Designing a nanobody against Chlorobaculum parvum phosphohydrolase

The target, a phosphohydrolase from Chlorobaculum parvum: MLQESIESIRRQVLTQLHTARKEGRTPESIKTAPHTYHHFLVAFMHQLKTSSSGVELFGIPLVIAHDVDEIAVSLS

The starting nanobody, numbered sequentially along its chain: QVQLVESGGGLVRTGGSLRLSCAASGSGSEFYIIKWYRQAPGLQREWIATINFGGSVEYASSVEGRFTGSRENEETVYLYLNNLEPEDTAVYYCEVTDLWYNRNYWGQGTQVTVSS

This is the structural model for those sequences.
Amino acid sequence: MLQESIESIRRQVLTQLHTARKEGRTPESIKTAPHTYHHFLVAFMHQLKTSSSGVELFGIPLVIAHDVDEIAVSLS
Amino acid sequence: QVQLVESGGGLVRTGGSLRLSCAASGSGSEFYIIKWYRQAPGLQREWIATINFGGSVEYASSVEGRFTGSRENEETVYLYLNNLEPEDTAVYYCEVTDLWYNRNYWGQGTQVTVSS
């Protein structure tokens, strides 16, 4: 179901951000596969910010990437 | 379920400062966004600040430069109110969004009264 896919994306992102913070690591970007991009937008529609440089979540750039299954938080 | 407790309100003179706090407890996920609102008598509730999951803070233009929000930890945030004016008199509320469960919770509010 679409709602289940949205919740899965939401939890994948939140889990990876939480882990990064607990490890003291800084997220560089959030990568989304092209096929999950819309689900990402819906999952965080009330938290996303659009700027001249693109879309961000919690100050972290969202990037469409072809080398991830669905979602991956890239750490620096 | 999540319980919210706002505190730190009180009576202060024009030009004074207060620190409000919002503490969440209960069976939430700790994946919280915390927003501050206020409501003056006879007016609609006004958004004033958002403290995002990562700790970044956004402000309404009416309070930017005077109010400062910060996150103490996953469940607790502060709002520092500086250079207070009588127009800042209101009940101040926090709202928590639990991002994991997609649930919103409101506190009961804390009264801020600014005398001239």
């Amino acid at each position: 179901m679409l709602q289940e896919s949205i919740e899965s994306i939401r939890r994948q992102v939140l889990t990876q951000l939480h882990t990064a913070r607990k490890e003291g690591r800084t997220p560089e970007s959030i990568k989304t596969a092209p096929h999950t991009y819309h689900h990402f937008l819906v999952a965080f529609m009330h938290q996303l910010k659009t700027s001249s440089s693109g879309v961000e979540l919690f100050g972290i750039p969202l990037v469409i990437a072809h080398d991830v299954d669905e979602i991956a938080v890239s750490l620096s | 379920q999540v319980q919210l407790v706002e505190s730190g309100g009180g009576l202060v003179r024009t030009g004074g400062s207060l620190r409000l706090s919002c503490a969440a407890s209960g069976s939430g996920s700790e994946f919280y966004i915390i927003k501050w609102y206020r409501q003056a008598p006879g007016l609609q509730r006004e958004w004033i600040a958002t403290i995002n999951f990562g700790g970044s803070v956004e402000y309404a233009s009416s309070v930017e430069g005077r109010f400062t929000g910060s996150r103490e930890n996953e469940e607790t945030v502060y709002l520092y109110l500086n250079n207070l004016e009588p127009e800042d008199t209101a009940v101040y509320y926090c709202e928590v969004t639990d991002l994991w469960y997609n649930r919103n919770y409101w506190g009961q509010g804390t009264q801020v009264t600014v005398s001239s």

All structures here are computed models, and every binding outcome is a prediction rather than a measurement.

Mutant 1. The swaps are p.Phe31Asn in CDR1 and p.Leu99Val in CDR3. In the starting design, our baseline, Phe31 rests on target Leu14 and His18, and Leu99 on target Leu14, Gln47 and Phe58. Predicted affinity is lower. The nanobody shifts: Asn31 only grazes target Arg21, while Val99 loses Gln47 and gains a backbone hydrogen bond to target Arg10. Despite new contacts elsewhere, the smaller side chains probably cover this greasy surface less well.

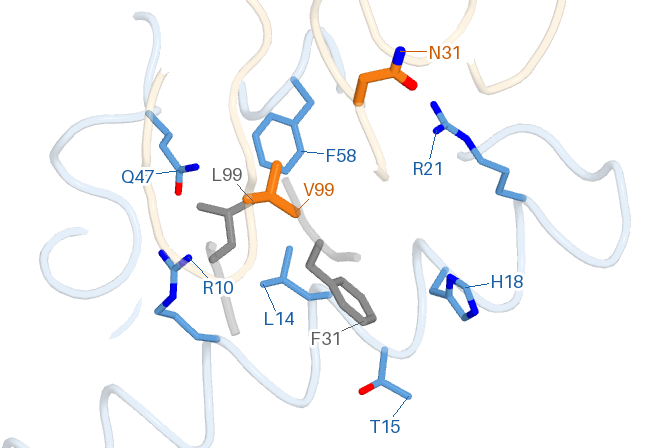
The p.Leu99Val and p.Phe31Asn swaps near target Leu14, His18 and Phe58, with old side chains gray, new ones orange and target residues blue. Throughout, dashed lines are the polar contacts of just the one model drawn; the text follows the consensus of the predictions, so the two can differ.

Mutant 2. Here p.Phe31Leu accompanies p.Phe53Tyr in CDR2. Phe31 contacts target Leu14 and His18; Phe53 lies against target Leu17, Arg21 and Phe58, its backbone hydrogen-bonding to Arg21. The mutant is predicted to bind more weakly. No reliable pose emerges, so contacts cannot explain why such conservative swaps cost affinity.

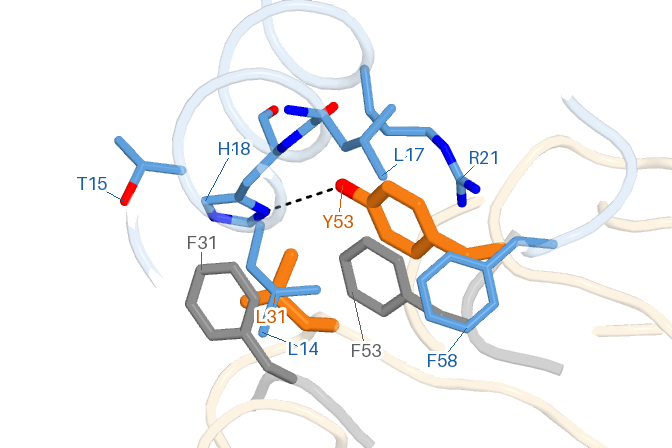
The p.Phe53Tyr and p.Phe31Leu swaps beside target Leu14, Leu17, His18 and Phe58.

Mutant 3. We take p.Glu30Asp in CDR1 with p.Tyr101Glu in CDR3. Glu30 has no consistent partner, and Tyr101 just brushes target Arg11. This pair ranks lower, and its placement is uncertain. The sparse original contacts offer no explanation, though an acid near an arginine evidently does not guarantee a gain.

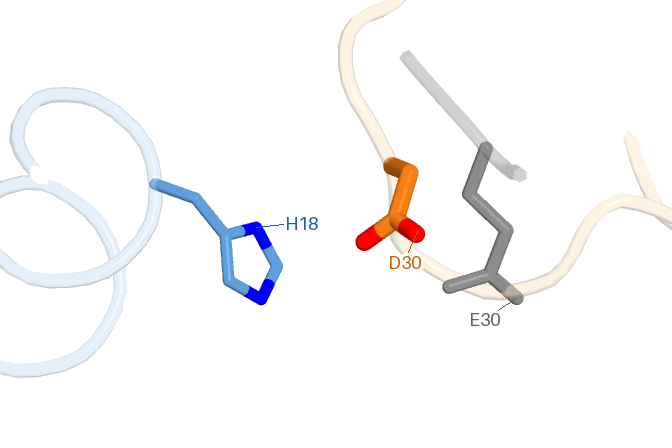
The p.Glu30Asp swap near target His18.

Mutant 4. The swaps p.Ile33Asn and p.Gly54Asn put amides in CDR1 and CDR2. Ile33 touches target Phe58, while Gly54 makes no lasting contact. Predicted affinity decreases sharply. The model finds no convincing arrangement; one possibility is that amides, which are costly to strip of water, sit poorly near the Phe58 ring.

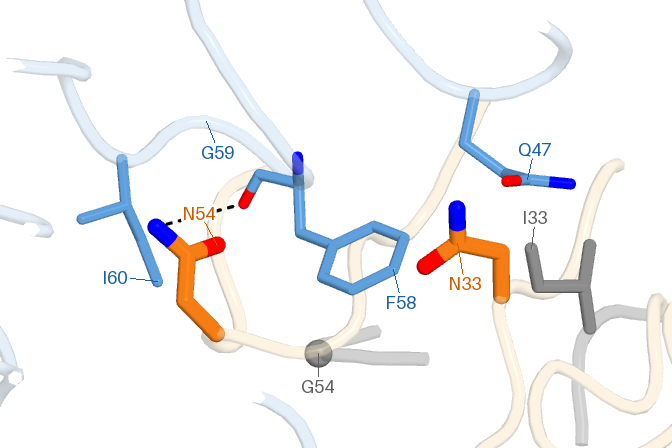
The p.Gly54Asn and p.Ile33Asn swaps near target Phe58 and Ile60.

Mutant 5. Glutamine replaces two aromatics through p.Phe53Gln and p.Trp100Gln. Phe53 meets target Leu17, Arg21 and Phe58, and Trp100 in CDR3 covers target Arg11 and Leu14. We expect a much weaker binder. With no dependable pose, we can only infer that flexible polar side chains are poor substitutes for broad, water-excluding rings.

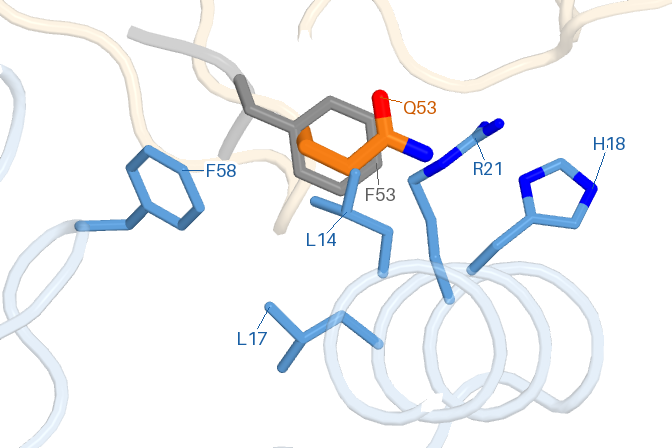
The p.Phe53Gln swap beside target Leu17, Arg21 and Phe58.

Mutant 6. Next come p.Phe31Gly and p.Leu99Glu, at two positions that share target Leu14; Leu99 also reaches target Gln47 and Phe58. Predicted affinity is lower, and the binding mode is unresolved. Glycine removes a packing surface and glutamate brings charge to a hydrophobic patch, so either could be responsible.

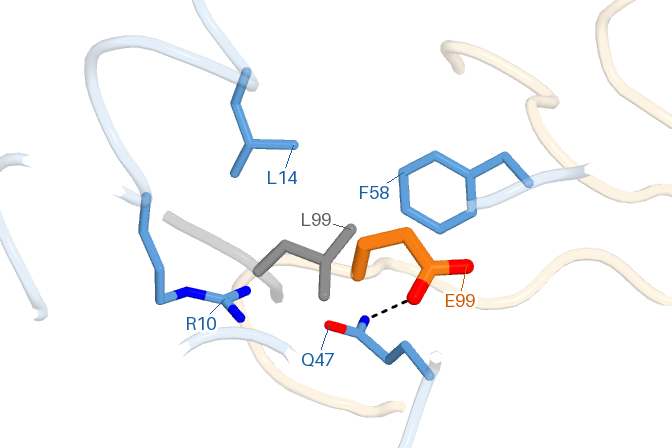
The p.Leu99Glu swap among target Arg10, Leu14, Gln47 and Phe58.

Mutant 7. This mutant combines p.Phe53Tyr with p.Leu99Lys. Both original residues lean on target Phe58, with Phe53 also against target Leu17 and Leu99 against target Leu14. It ranks far lower and cannot be placed with confidence. Lysine may be unwelcome on a nonpolar patch near target Arg10, although the tyrosine's hydroxyl could also contribute.

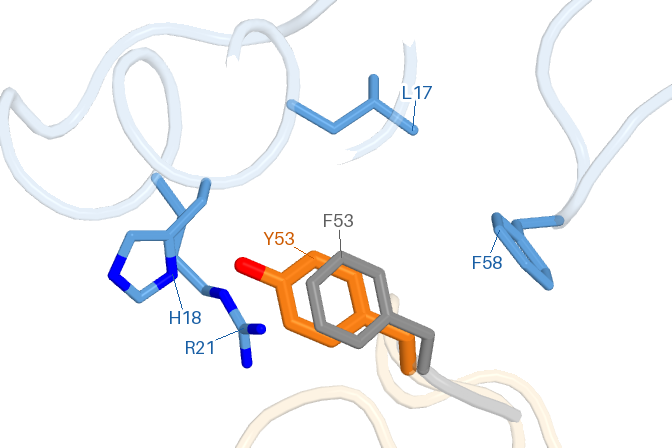
The p.Phe53Tyr swap, overlaid on the baseline pose, near target Leu17, Arg21 and Phe58.

Mutant 8. Both p.Gly54Leu and p.Val57Thr lie in CDR2, where neither original residue holds a steady target contact. Predicted affinity increases. Leu54 now packs against target Leu17 and Phe58, while Thr57 stays uninvolved and binder Phe53 gives up its packing on target Arg21. Leucine plausibly fills an empty hydrophobic space, although the swaps are not tested separately. Both enter the baseline.

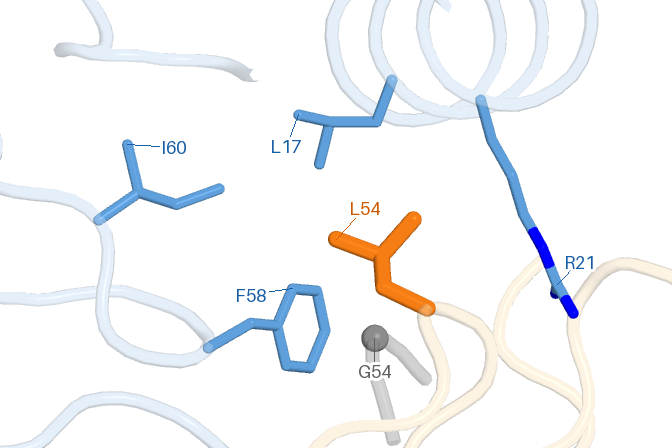
The p.Gly54Leu swap beside target Leu17, Arg21, Phe58 and Ile60.

Mutant 9. Consider p.Glu58Leu in CDR2 with p.Trp100Ser. Binder Glu58 forms a salt bridge with target Lys49; Trp100 packs on target Arg11 and Leu14, with a backbone hydrogen bond to Arg11. The mutant is predicted to bind much more weakly than the new baseline. No trustworthy pose results, probably because both a charge pair and a large packing surface are removed.

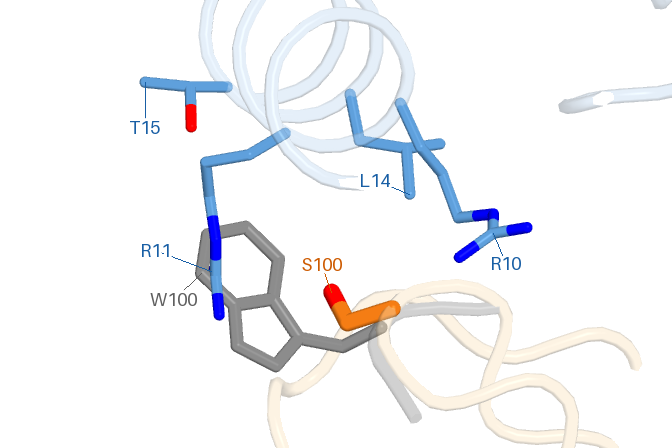
The p.Trp100Ser swap near target Arg11 and Leu14.

Mutant 10. The swaps are p.Gly28Asn and p.Ile33Thr, both in CDR1. Gly28 has no regular target partner, and Ile33 touches target Phe58. Predicted affinity is higher. Neither new residue makes a stable contact, but binder Asn102 in CDR3 gains hydrogen bonds to target Arg10 and Gln47. The effect may be indirect, through how the loops settle. Since Ile33's contact proves dispensable here, its loss alone is unlikely to explain mutant 4. Both swaps are carried forward.

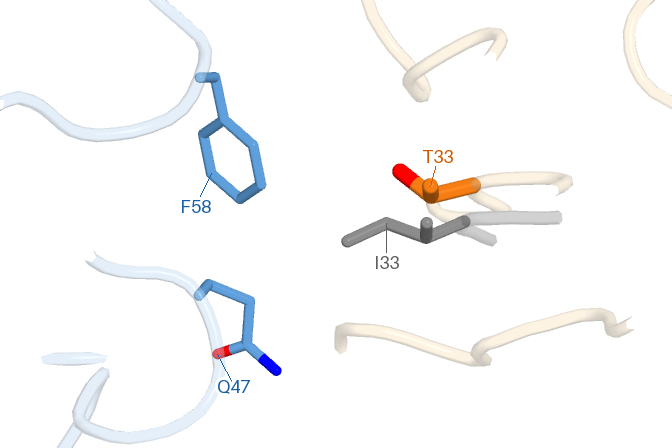
The p.Ile33Thr swap near target Gln47 and Phe58.

Mutant 11. We pair p.Phe53Arg with p.Leu99Tyr. In the updated baseline, Phe53 contacts target Leu14, Leu17 and Phe58; Leu99 contacts target Leu14, Gln47 and Phe58, and its backbone bonds to target Arg10. Predicted affinity decreases greatly, leaving no credible pose. Arginine would bring positive charge near target Arg21, and tyrosine may fit leucine's space poorly.

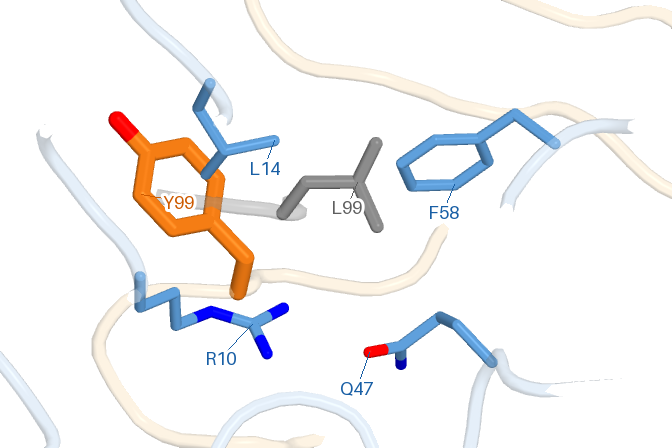
The p.Leu99Tyr swap, overlaid on the baseline pose, among target Arg10, Leu14, Gln47 and Phe58.

Mutant 12. Now p.Glu30Asp joins p.Leu54Asn. In this baseline Glu30 rests against target His18, and Leu54 against target Leu17 and Arg21, with a backbone hydrogen bond to Arg21. The result is expected to be a far weaker binder, and its orientation is undetermined. Asparagine resembles leucine in size but is polar, suggesting that position 54 needs hydrophobic character. The shortened acid may share the blame.

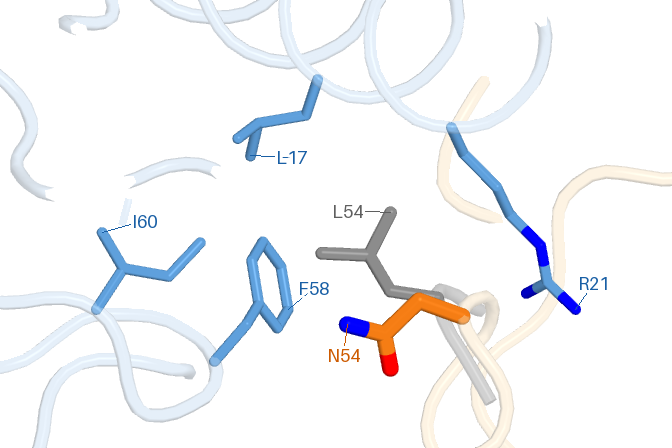
The p.Leu54Asn swap, overlaid on the baseline pose, near target Leu17, Arg21 and Phe58.

Mutant 13. The swaps p.Glu58Pro and p.Trp100Gln alter the binder's salt bridge to target Lys49 and its packing on target Arg11 and Leu14. The mutant ranks much lower. Pro58 finds no lasting partner. Gln100 hydrogen-bonds to the backbone of target Glu7 and Arg11, and through its own backbone to target Arg10, but leaves Leu14. Binder Leu99 and Asn102 lose their bonds to Arg10. The new polar contacts apparently cannot repay these losses.

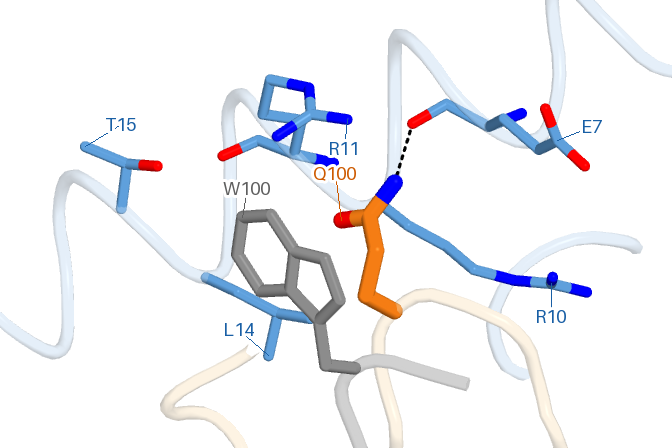
The p.Trp100Gln swap near target Glu7, Arg10, Arg11 and Leu14.

Mutant 14. Here p.Phe31Ile comes with p.Leu99Tyr. Phe31 lies on target Leu14 and His18, and Leu99 on target Leu14, Gln47 and Phe58. Predicted affinity is far lower. Both replacements keep those packing partners, yet position 99 loses its backbone bond to target Arg10. Binder Asn52, Phe53 and Leu54 lose packing on target Phe58, Leu14 and Leu17, respectively, though binder Glu30 gains a hydrogen bond to His18. Altered shapes may disturb the fit of neighboring CDR2.

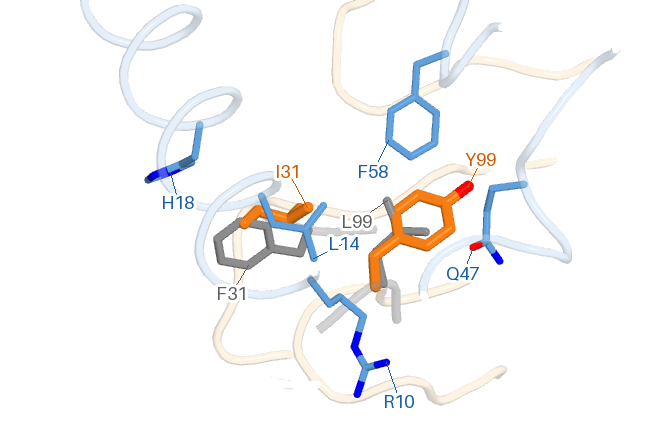
The p.Leu99Tyr and p.Phe31Ile swaps beside target Leu14, His18, Gln47 and Phe58.

Mutant 15. Adjacent CDR3 residues change through p.Leu99Phe and p.Trp100Asp. Both originals touch target Leu14, with Leu99 extending to target Phe58 and Trp100 to target Arg11. Much weaker binding is predicted, with no well-defined pose. Aspartate could in principle pair with Arg11 but cannot cover Leu14, and phenylalanine may be too bulky at position 99.

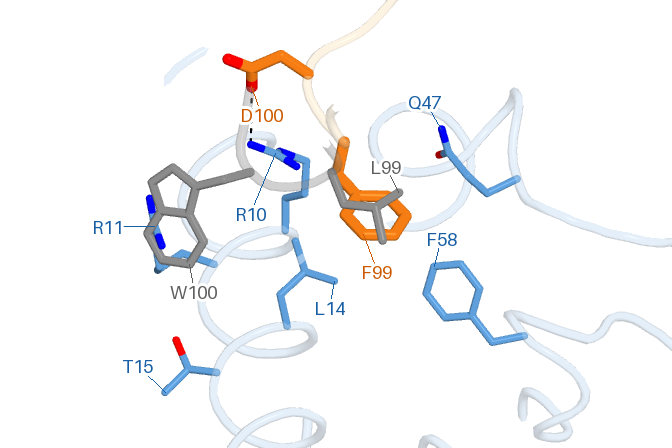
The p.Leu99Phe and p.Trp100Asp swaps near target Arg11, Leu14 and Phe58.

Mutant 16. The swaps are p.Glu30Leu and p.Leu54Trp. Glu30 touches target His18, and Leu54 touches target Leu17 and Arg21. Predicted affinity decreases steeply. Leu30 keeps His18, and Trp54 spreads further to target Pro27, Phe58 and Ile60. However, the backbone bond from position 54 to Arg21 disappears, as does binder Asn102's bond to target Gln47. The larger ring may strain the fit, or the missing acid may matter; more contacts need not mean a better design.

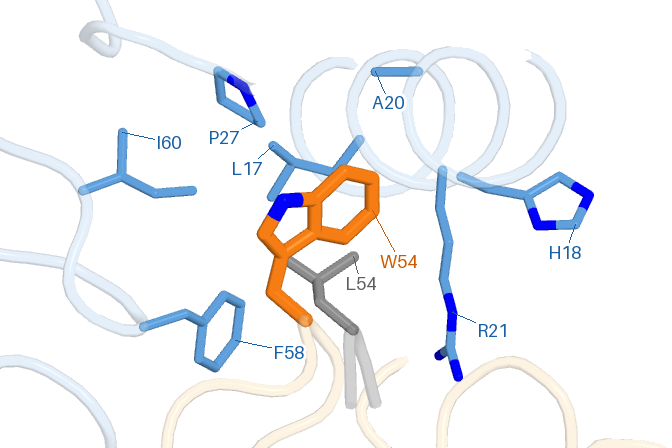
The p.Leu54Trp swap among target Leu17, Arg21, Pro27, Phe58 and Ile60.

The best design is mutant 10, carrying p.Gly28Asn, p.Ile33Thr, p.Gly54Leu and p.Val57Thr. It is predicted to bind far more tightly than the start, with moderate confidence in the modeled interface.

Its sequence: QVQLVESGGGLVRTGGSLRLSCAASGSNSEFYTIKWYRQAPGLQREWIATINFLGSTEYASSVEGRFTGSRENEETVYLYLNNLEPEDTAVYYCEVTDLWYNRNYWGQGTQVTVSS

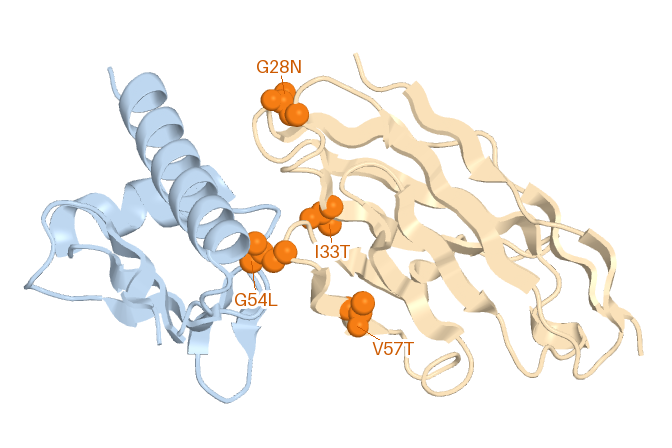
The whole final complex, with the target pale blue, the binder pale orange and side chains that differ from the start as orange spheres.

The predictions favor a binder that covers the target's helical Leu14 and Leu17 and its loop residue Phe58 with well-fitted hydrophobic side chains. These are phenylalanines at binder positions 31 and 53, medium-sized leucines at 54 and 99, and tryptophan at 100. Around them, the favored design pairs binder Glu58 with target Lys49, rests Glu30 on target His18, and hydrogen-bonds Asn102 to target Arg10 and Gln47. The backbones of binder residues 53 and 54 hold target Arg21, and that of 99 holds Arg10.

The predictions disfavor polar or charged replacements in the hydrophobic core, trimming its aromatic rings, enlarging either leucine to an aromatic, and giving up the salt bridge. Because all swaps come in pairs, these preferences for individual positions remain inferences.